# Mutating a nanobody against a Bacteroidota leucine-rich repeat protein

The target was a leucine-rich repeat-containing protein from Bacteroidota, possibly a single domain of it. The site combined strands and loops, offering hydrophobic side chains, exposed backbone and charged groups.

Target sequence: MGPGISRVANFDGLKGLDNLRYLCLSGTLDWNQQIENFDFLKGLPALEVFSLGFITSKAAFPAFHPLTELKHLKKIAIGRATFKTEEYAFLKVALPDIEGCSWELWWDYQGRYDFLGKGAGSVSKESAKAEMRCAEFTSAFEKMKAESEEILRKI

Starting nanobody (VHH): QVQLVESGGGSVQAGGSLRLSCAASGQTLYKYVVGWFRQAPGKEREGVAALSERDGITYYADSVKGRFTVSLDNAKNTVYLQMNSLKPEDTALYYCAAIDRDEYYRRPDGGFDYWGQGTQVTVSA

The predicted pose of the binder on its target:
């Protein structure tokens, strides 16, 4: 089931749909969609697939923590630059067996490496510093994963 | 500053296909949300399809899913709308539009900043 309502600030009305298996939320082109949080996902115990497009969130890191409570979740689809890098690190740690968490840390675009996450930056492949930038990003990403492991241990 | 020029419109029989093109200049579209809108006479403009290449995501209106495909050629800085299985209700003036991706996600009122002049698509029964 995809969203049919634009300009919705939260989706609390979806809570308690005990049989909902597939949820696709997408903003509309005439209005961007920034929601309060993803807590409503805790009310969807049967959810197997979660897809998100053109939607951001006001929630503090880790915004996607509610996904960890979904026992039947098998797949997610989330844009590789919609959220800050730390959210992708969290998802990789929290959902290791879930399809859709295999984002590369950077990808090639017209001679540059673009790094994973909103505002993560890029570097020219021809730059003398390219290898160092990639190594620094990898190290930072591993630290973000470690921080997420600690968060999950405390829960 | 982005300038957008549409082409590829025309008349076609129901069931036919057309491919619209939107060539952009001034800025690369990679960092933009780029979309197609349409407006039939006497109706409100509606979003048809869009993509964010940087995010790796697309959007399609329910009325066109499975029939239309949006894509971006980064080398040519051109966005396409492949329209298959066309119906008379697809008849409209089609516009290409773009907005900086970060502005799209920040702006509460929505709206796209840059617009082409439009290209007419007419589908006869």
């Amino acid at each position: 089931m995809g969203p049919g309502i634009s300009r919705v600030a939260n989706f609390d009305g979806l809570k308690g749909l005990d049989n909902l298996r597939y949820l696709c939320l997408s903003g509309t082109l005439d209005w961007n969609q920034q929601i309060e949080n993803f807590d409503f996902l805790k009310g969807l115990p049967a959810l197997e697939v979660f897809s998100l497009g053109f939607i951001t969130s006001k929630a503090a890191f880790p915004a996607f923590h509610p996904l960890t409570e979904l026992k039947h979740l098998k797949k997610i689809a989330i844009g590789r630059a919609t959220f800050k890098t730390e959210e992708y690190a969290f998802l990789k740690v929290a959902l290791p067996d879930i399809e859709g968490c295999s984002w590369e840390l950077w990808w090639d675009y017209q001679g540059r490496y673009d790094f994973l996450g909103k505002g993560a930056g890029s570097v020219s492949k021809e730059s003398a510093k390219a290898e160092m930038r990639c190594a620094e990003f990898t190290s930072a990403f591993e630290k973000m994963k470690a921080e997420s492991e600690e968060i999950l241990r405390k829960i | 500053q982005v300038q957008l020029v549409e082409s590829g419109g025309g008349s076609v029989q129901a069931g036919g296909s057309l491919r619209l093109s939107c060539a952009a200049s001034g800025q690369t579209l990679y960092k933009y949300v780029v979309g197609w809108f349409r407006q039939a006479p006497g109706k409100e403009r509606e979003g048809v399809a869009a993509l964010s290449e940087r995010d790796g995501i697309t959007y399609y209106a329910d009325s066109v899913k499975g029939r239309f495909t949006v894509s971006l050629d980064n080398a040519k800085n051109t966005v396409y709308l492949q329209m298959n299985s066309l119906k008379p209700e697809d008849t409209a003036l089609y516009y290409c539009a773009a907005i900086d991706r970060d502005e799209y996600y920040r702006r509460p009122d929505g709206g796209f900043d840059y617009w082409g002049q439009g290209t007419q698509v007419t589908v006869s029964a």

Every complex here was modeled, and every binding outcome was predicted from those models rather than measured. Numbering is sequential along each chain and follows no antibody scheme.

Initially, the binder's CDR1 loop met target Trp107, Tyr109 and Asp114, CDR2 lay across target Phe54 and Arg80 to Thr82, and CDR3 reached target Leu29, Asn32 and Phe54. Each round mutated the running best binder and was compared with it.

## Round 1: p.Ala50Trp

Binder Ala50, in CDR2, rested against target Leu29. With tryptophan there, the design ranked higher and became the running best.

Trp50 packed against target Thr28 and Phe54, while binder Gly111 gained a backbone hydrogen bond with target Leu29. The broad indole ring probably covered surface that a methyl group could not reach.

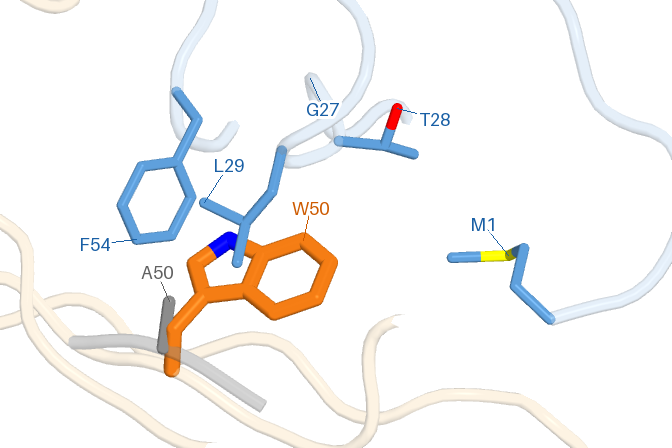
The p.Ala50Trp site, with the old side chain gray, the new one orange, and target residues including Thr28, Leu29 and Phe54 blue. Dashes in these pictures mark polar contacts in a single prediction; the discussion ignores those that don't recur across predictions.

## Round 2: p.Tyr104Phe/p.Gly110Val/p.Phe112Asp

In CDR3, Tyr104 hydrogen-bonded to the target's Thr28 backbone and touched its Phe54. Binder Gly110 grazed target Leu29, which binder Phe112 packed against. The variant came out behind in the prediction.

Phe104 contacted target Thr28, Leu29 and Phe54 but lacked the bonding hydroxyl, and neither Val110 nor Asp112 held a steady contact. Losing that hydroxyl or the ring at 112 may have hurt.

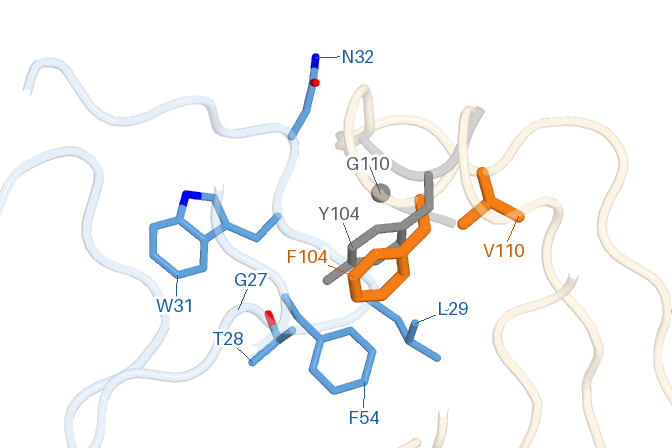
Mutations p.Tyr104Phe/p.Gly110Val with target Thr28, Leu29, Asn32 and Phe54.

## Round 3: p.Trp50Ala/p.Ile57Phe/p.Pro108Asp

Binder Trp50 lay against target Thr28 and Phe54, and binder Ile57 against target Gly53 and Phe54. CDR3's Pro108 brushed target Asn32. This combination ranked far lower.

It could not be placed reliably on the target, so its contacts were unknown. Undoing round 1 may have contributed.

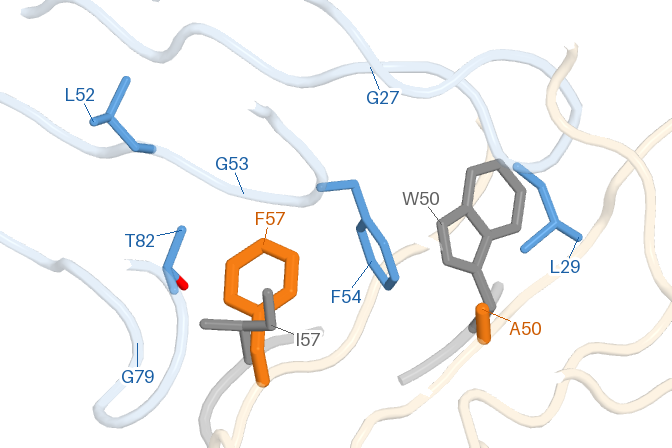
Mutations p.Trp50Ala/p.Ile57Phe with target Leu29, Gly53 and Phe54.

## Round 4: p.Lys31Tyr/p.Tyr59Gly/p.Pro108Ser

CDR1's Lys31 had no stable partner, CDR2's Tyr59 leaned on target Ser26 and Phe54, and CDR3's Pro108 skimmed target Asn32. The prediction put this variant ahead, and all three mutations were carried forward.

Tyr31 found no steady contact, Gly59 and Ser108 made only marginal ones, and binder Gly111 lost its bond with target Leu29. These contacts did not explain the gain.

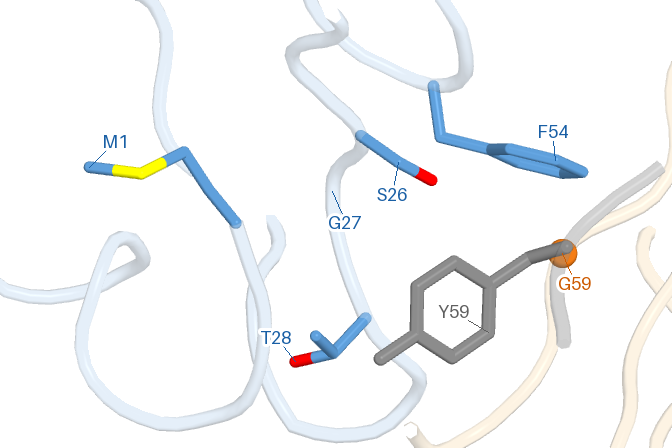
Mutation p.Tyr59Gly beside target Ser26 and Phe54.

## Round 5: p.Trp50Ala

Binder Trp50 now hydrogen-bonded to the target's Gly27 backbone and covered its Thr28, Leu29 and Phe54. Restoring alanine ranked lower, so tryptophan stayed.

Ala50 touched only target Phe54, and framework Asn74 lost its backbone bond to target Gln110. As in round 1, the isolated change suggested that the indole's larger packing surface helped.

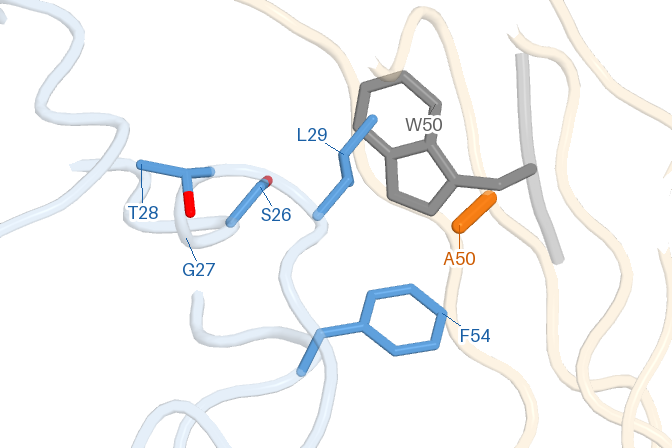
Mutation p.Trp50Ala beside target Gly27, Thr28, Leu29 and Phe54.

## Round 6: p.Trp50Tyr/p.Arg106Asn/p.Arg107Asn/p.Phe112Val

Binder Trp50 spanned target Gly27 to Leu29 and Phe54. In CDR3, Arg106 had no steady partner, the Arg107 backbone bonded to target Asn32, and Phe112 touched target Leu29. The design came out far behind in the prediction.

Tyr50 kept the packing without the hydrogen bond, Asn106 and Asn107 hardly reached the target, and Val112 lost contact. Binder bonds to target Trp107 and Arg80 also disappeared, so the cost may have been spread widely.

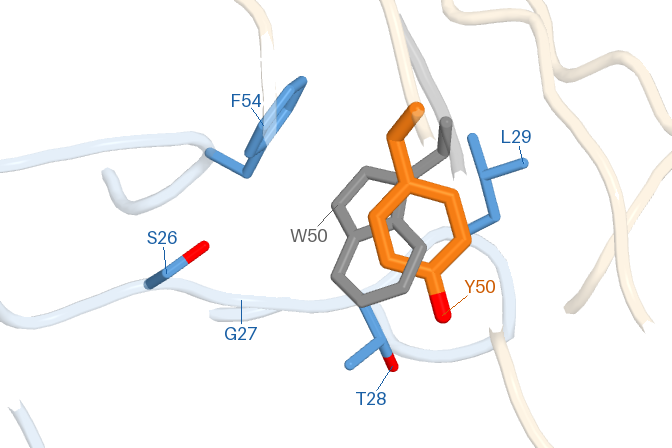
Mutation p.Trp50Tyr with target Gly27, Thr28, Leu29 and Phe54.

## Round 7: p.Ile57Arg/p.Arg101Leu/p.Arg106Asp/p.Asp109His

Binder Ile57 sat on target Gly53 and Phe54. In CDR3, Arg101 touched target Ala81 and bonded to its backbone, while Arg106 and Asp109 had no lasting contacts. Together the mutations ranked higher, giving a new running best.

Arg57 hydrogen-bonded to the target's Ser51 and Leu52 backbone and extended the packing to its Ala77 and Gly79. Asp106 formed a salt bridge with target Lys118, and binder Asp55 gained bonds to the target backbone. Leu101 and His109 made only glancing contact. Arginine's reach and the new charge pair were plausible contributors, though neither was isolated.

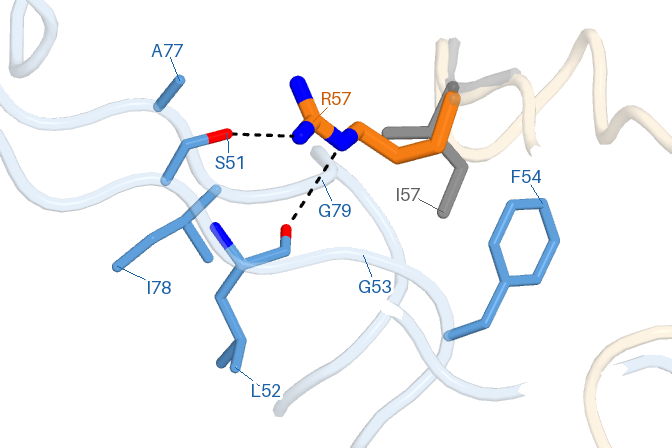
Mutation p.Ile57Arg among target Ser51, Leu52, Phe54, Ala77 and Gly79.

## Round 8: p.Trp50Leu/p.Asp102Trp/p.Tyr105Asp/p.His109Asp

Binder Trp50 covered target Gly27 to Leu29 and Phe54. In CDR3, Asp102 touched target Lys118, His109 grazed target Asn32, and Tyr105 engaged target Gln34, Phe54 to Thr56, and Thr82. The result ranked far lower.

The binder shifted position. Leu50 kept only some packing, Trp102 still met target Lys118, Asp109 brushed target Trp31, and Asp105 made just a backbone bond to target Asn32. Removing the aromatic rings around target Phe54 probably unsettled the interface.

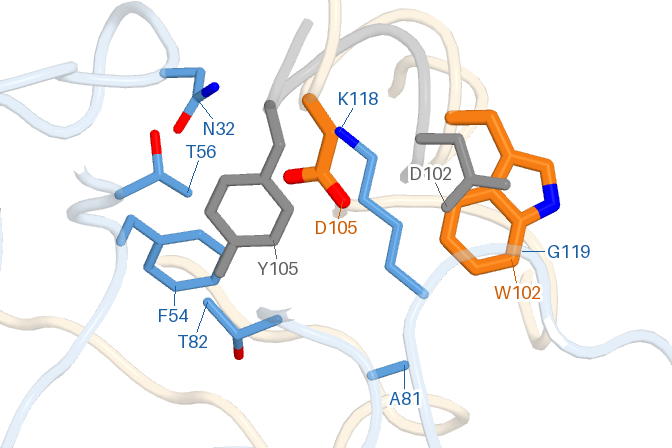
Mutations p.Asp102Trp/p.Tyr105Asp with target Phe54, Thr56, Thr82 and Lys118.

## Round 9: p.Gly35Phe/p.Gly56Gln/p.Leu101Trp/p.Gly110Thr

These binder residues made only faint contacts: Gly35 with target Leu29, Gly56 with target Arg80, Leu101 with target Ala81, and Gly110 with target Asp30 and Trp31. In the prediction, the variant fell far behind.

Phe35, Gln56 and Trp101 all gained packing, while Thr110 made none. However, binder Thr28 lost its bond to target Tyr109, and binder Asp55 its backbone pairing with target Arg80. Added bulk, or the loss of flexible glycines, may have distorted the loops.

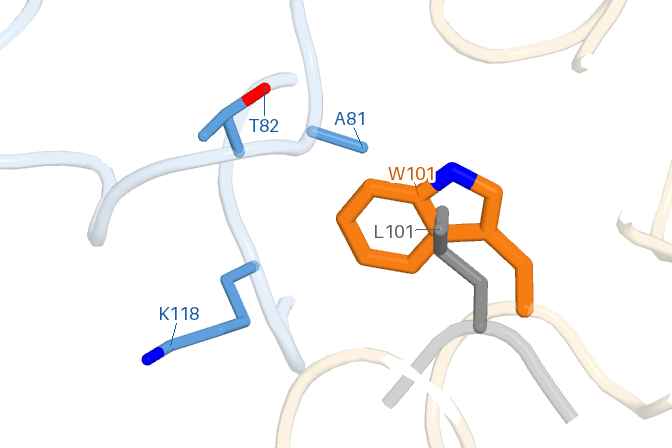
Mutation p.Leu101Trp beside target Ala81, Thr82 and Lys118.

## Round 10: p.Trp50Ala/p.Arg57Leu/p.His109Asp/p.Gly111Lys

Binder Trp50 and Arg57 both touched target Phe54, the former bonding to target Gly27 and the latter to target Ser51 and Leu52. CDR3's His109 and Gly111 skimmed target Asn32 and Asp30, respectively. The variant ranked about level with the running best and was not kept.

Ala50 and Leu57 retained some packing without those bonds, and Asp109 and Lys111 added no firm contact. The contacts did not explain the tie. Given round 5, either another mutation compensated or tryptophan's value depended on its surroundings.

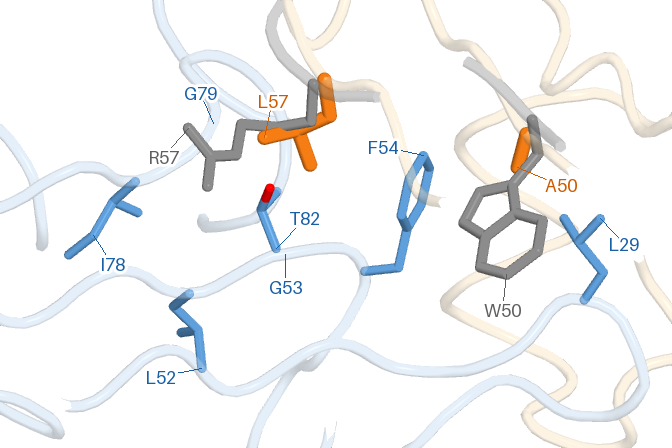
Mutations p.Trp50Ala/p.Arg57Leu with target Leu29, Gly53, Phe54 and Gly79.

## Round 11: p.Tyr30Trp/p.Tyr31Val/p.Asp55Gln/p.Gly59Ser

In CDR1, Tyr30 hydrogen-bonded to target Trp107 and Asp114, and Tyr31 brushed target Arg112 and Ser122. In CDR2, Asp55 bonded along target Arg80 to Thr82, and Gly59 grazed target Ser26 and Phe54. This set ranked far lower.

No dependable binding arrangement emerged. Disturbed hydrogen bonding at binder position 30 or 55 was a possible cause.

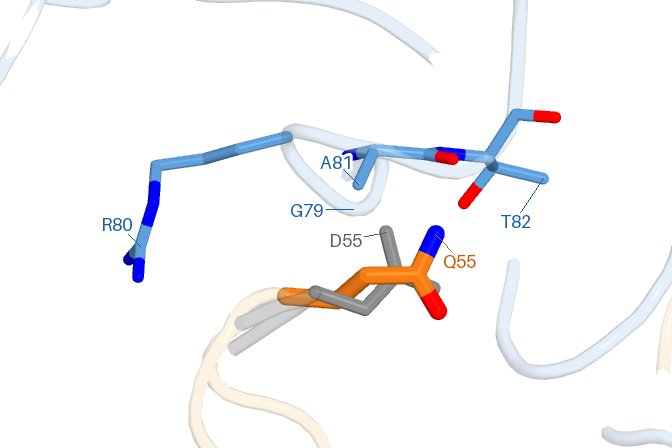
Mutation p.Asp55Gln, overlaid on the earlier design's pose, with target Gly79 to Thr82.

## Round 12: p.Leu51Gln

CDR2's Leu51 scarcely reached target Phe54. Glutamine left the ranking essentially unchanged, and leucine was retained.

Gln51 made the same marginal contact, suggesting that this side chain contributed little to the interface.

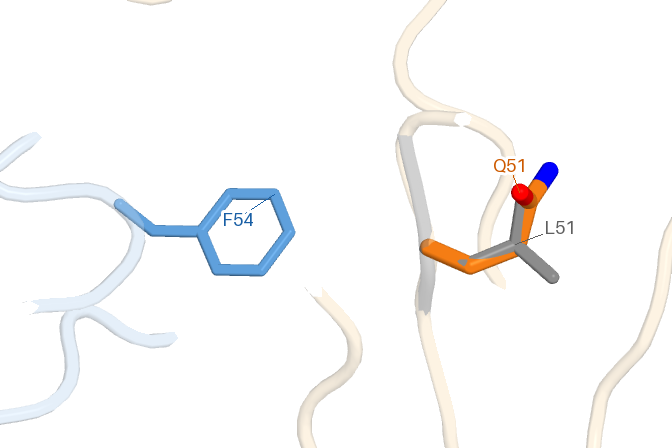
Mutation p.Leu51Gln with target Phe54.

## Round 13: p.Tyr30Arg/p.Tyr31Asp/p.Asp55Gly/p.Tyr105Trp

Binder Tyr30 bonded to target Trp107 and Asp114, while its neighbor Tyr31 was peripheral. Binder Asp55 held the target's Arg80 loop, and binder Tyr105 covered target Phe54 to Thr56 and Thr82. The prediction placed the variant far behind.

Its position was too uncertain to reveal contacts. Well-connected residues had changed in every CDR, so no single mutation could be blamed.

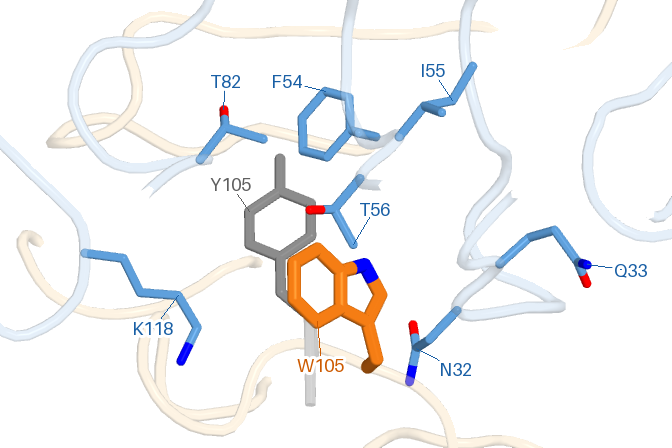
Mutation p.Tyr105Trp, overlaid on the earlier design's pose, with target Phe54, Ile55, Thr56 and Thr82.

## Round 14: p.Ser52Asn

CDR2's Ser52 nestled against target Phe54. With asparagine, the design ranked far lower.

Asn52 still touched that ring, but nearby binder Asp55 lost its backbone pairing with target Arg80. The larger side chain probably nudged CDR2 out of alignment, illustrating how a mutation can preserve its own contact while disrupting a neighbor's.

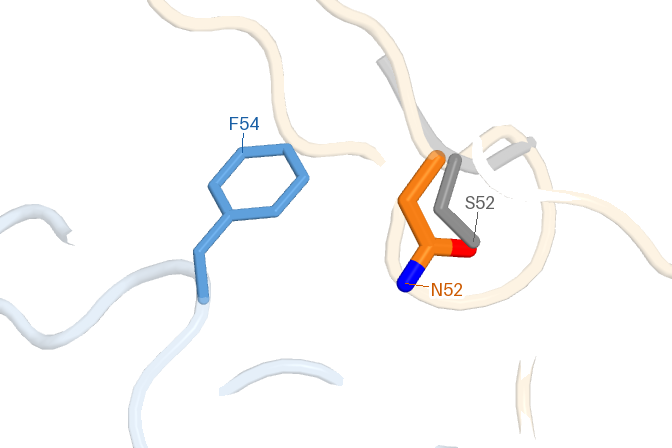
Mutation p.Ser52Asn beside target Phe54.

## Round 15: p.Asp55Val

Binder Asp55 paired backbone to backbone with target Arg80, and also bonded to the target's Arg80, Ala81 and Thr82 backbone and its Thr82 hydroxyl. Valine came out far behind in the prediction.

Val55 kept the backbone pairing and touched target Phe54 and Gly79, but the other bonds vanished. A carboxylate can accept hydrogen bonds from backbone amides and hydroxyls, whereas valine's side chain cannot, which likely explained the drop.

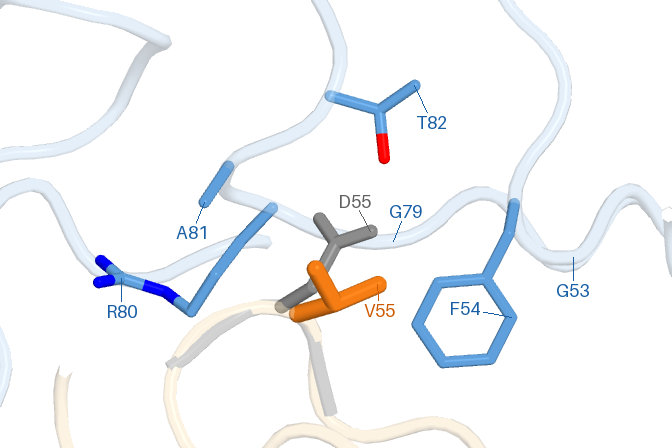
Mutation p.Asp55Val with target Phe54 and Gly79 to Thr82.

## Round 16: p.Tyr105Asp

Binder Tyr105 lay across target Phe54, Ile55, Thr56 and Thr82, with hydrogen bonds to target Gln34, Phe54 and Thr82. The substitution ranked far lower.

Asp105 kept contact with target Thr56 and formed a salt bridge with target Lys118. That charge pair apparently could not replace the tyrosine's broad packing and hydrogen bonds.

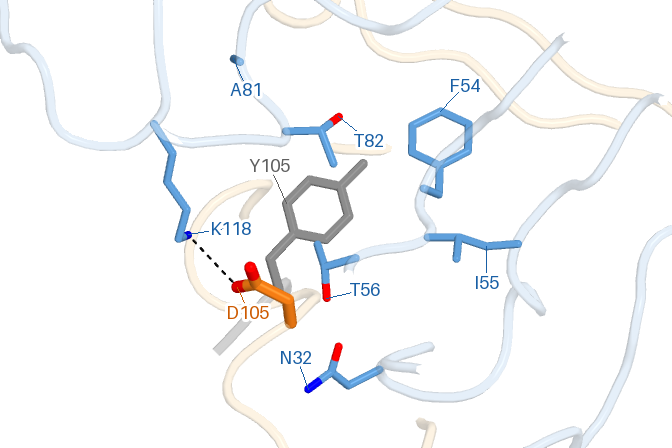
Mutation p.Tyr105Asp among target Phe54, Thr56, Thr82 and Lys118.

## Round 17: p.Tyr31Asp/p.Asp55Gly/p.Asp106Arg

Binder Tyr31 lightly touched target Arg112 and Ser122, binder Asp55 bonded to the target's Arg80 loop, and binder Asp106 paired with target Lys118. This design landed far behind in the prediction.

The modeled complex was unreliable. Round 15 made the loss of Asp55 a likely factor, and arginine near the target's lysine may have added repulsion.

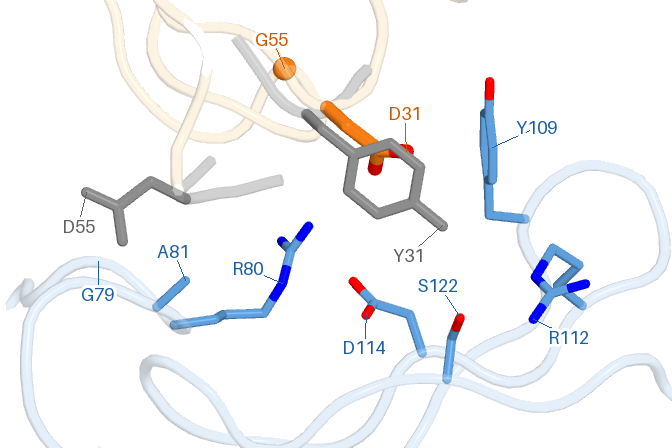
Mutations p.Tyr31Asp/p.Asp55Gly, overlaid on the earlier design's pose, with target Arg80, Ala81, Arg112 and Ser122.

## The final design

The round 7 design was the overall best, ranking far higher than the start with a confidently predicted interface. It carried p.Lys31Tyr/p.Ala50Trp/p.Ile57Arg/p.Tyr59Gly/p.Arg101Leu/p.Arg106Asp/p.Pro108Ser/p.Asp109His.

Final sequence: QVQLVESGGGSVQAGGSLRLSCAASGQTLYYYVVGWFRQAPGKEREGVAWLSERDGRTGYADSVKGRFTVSLDNAKNTVYLQMNSLKPEDTALYYCAAIDLDEYYDRSHGGFDYWGQGTQVTVSA

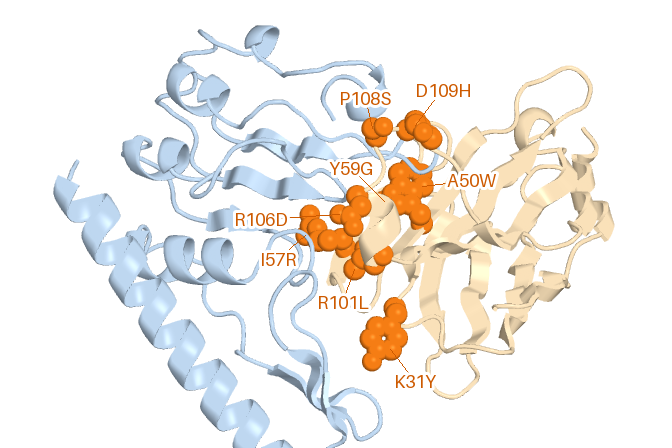
The final complex, with the target pale blue, the binder pale orange, and side chains that differ from the start as orange spheres.

## What this target wants from a binder

The predictions most clearly favored keeping three binder residues, each tested alone: Asp55 to hydrogen-bond along target Arg80 to Thr82, aromatic Tyr105 to cover target Phe54 to Thr56, and small Ser52 beside target Phe54. Tryptophan at binder position 50 was also favored over alanine, although one combination lost it without evident cost.

Support was less direct for binder Arg57 reaching target Ser51 and binder Asp106 facing target Lys118, because they arrived with other mutations and a design with Leu57 tied. Binder Tyr30, against target Asp114, and binder Phe112, against target Leu29, looked worth preserving but were changed only in groups.

The predictions argued against a hydrophobic replacement at binder position 55, a short acid at 105, extra bulk at 52, and enlarging several loop glycines at once. New contacts generally did not make up for disturbing the packing around target Phe54 or the hydrogen bonds along the target's Arg80 loop.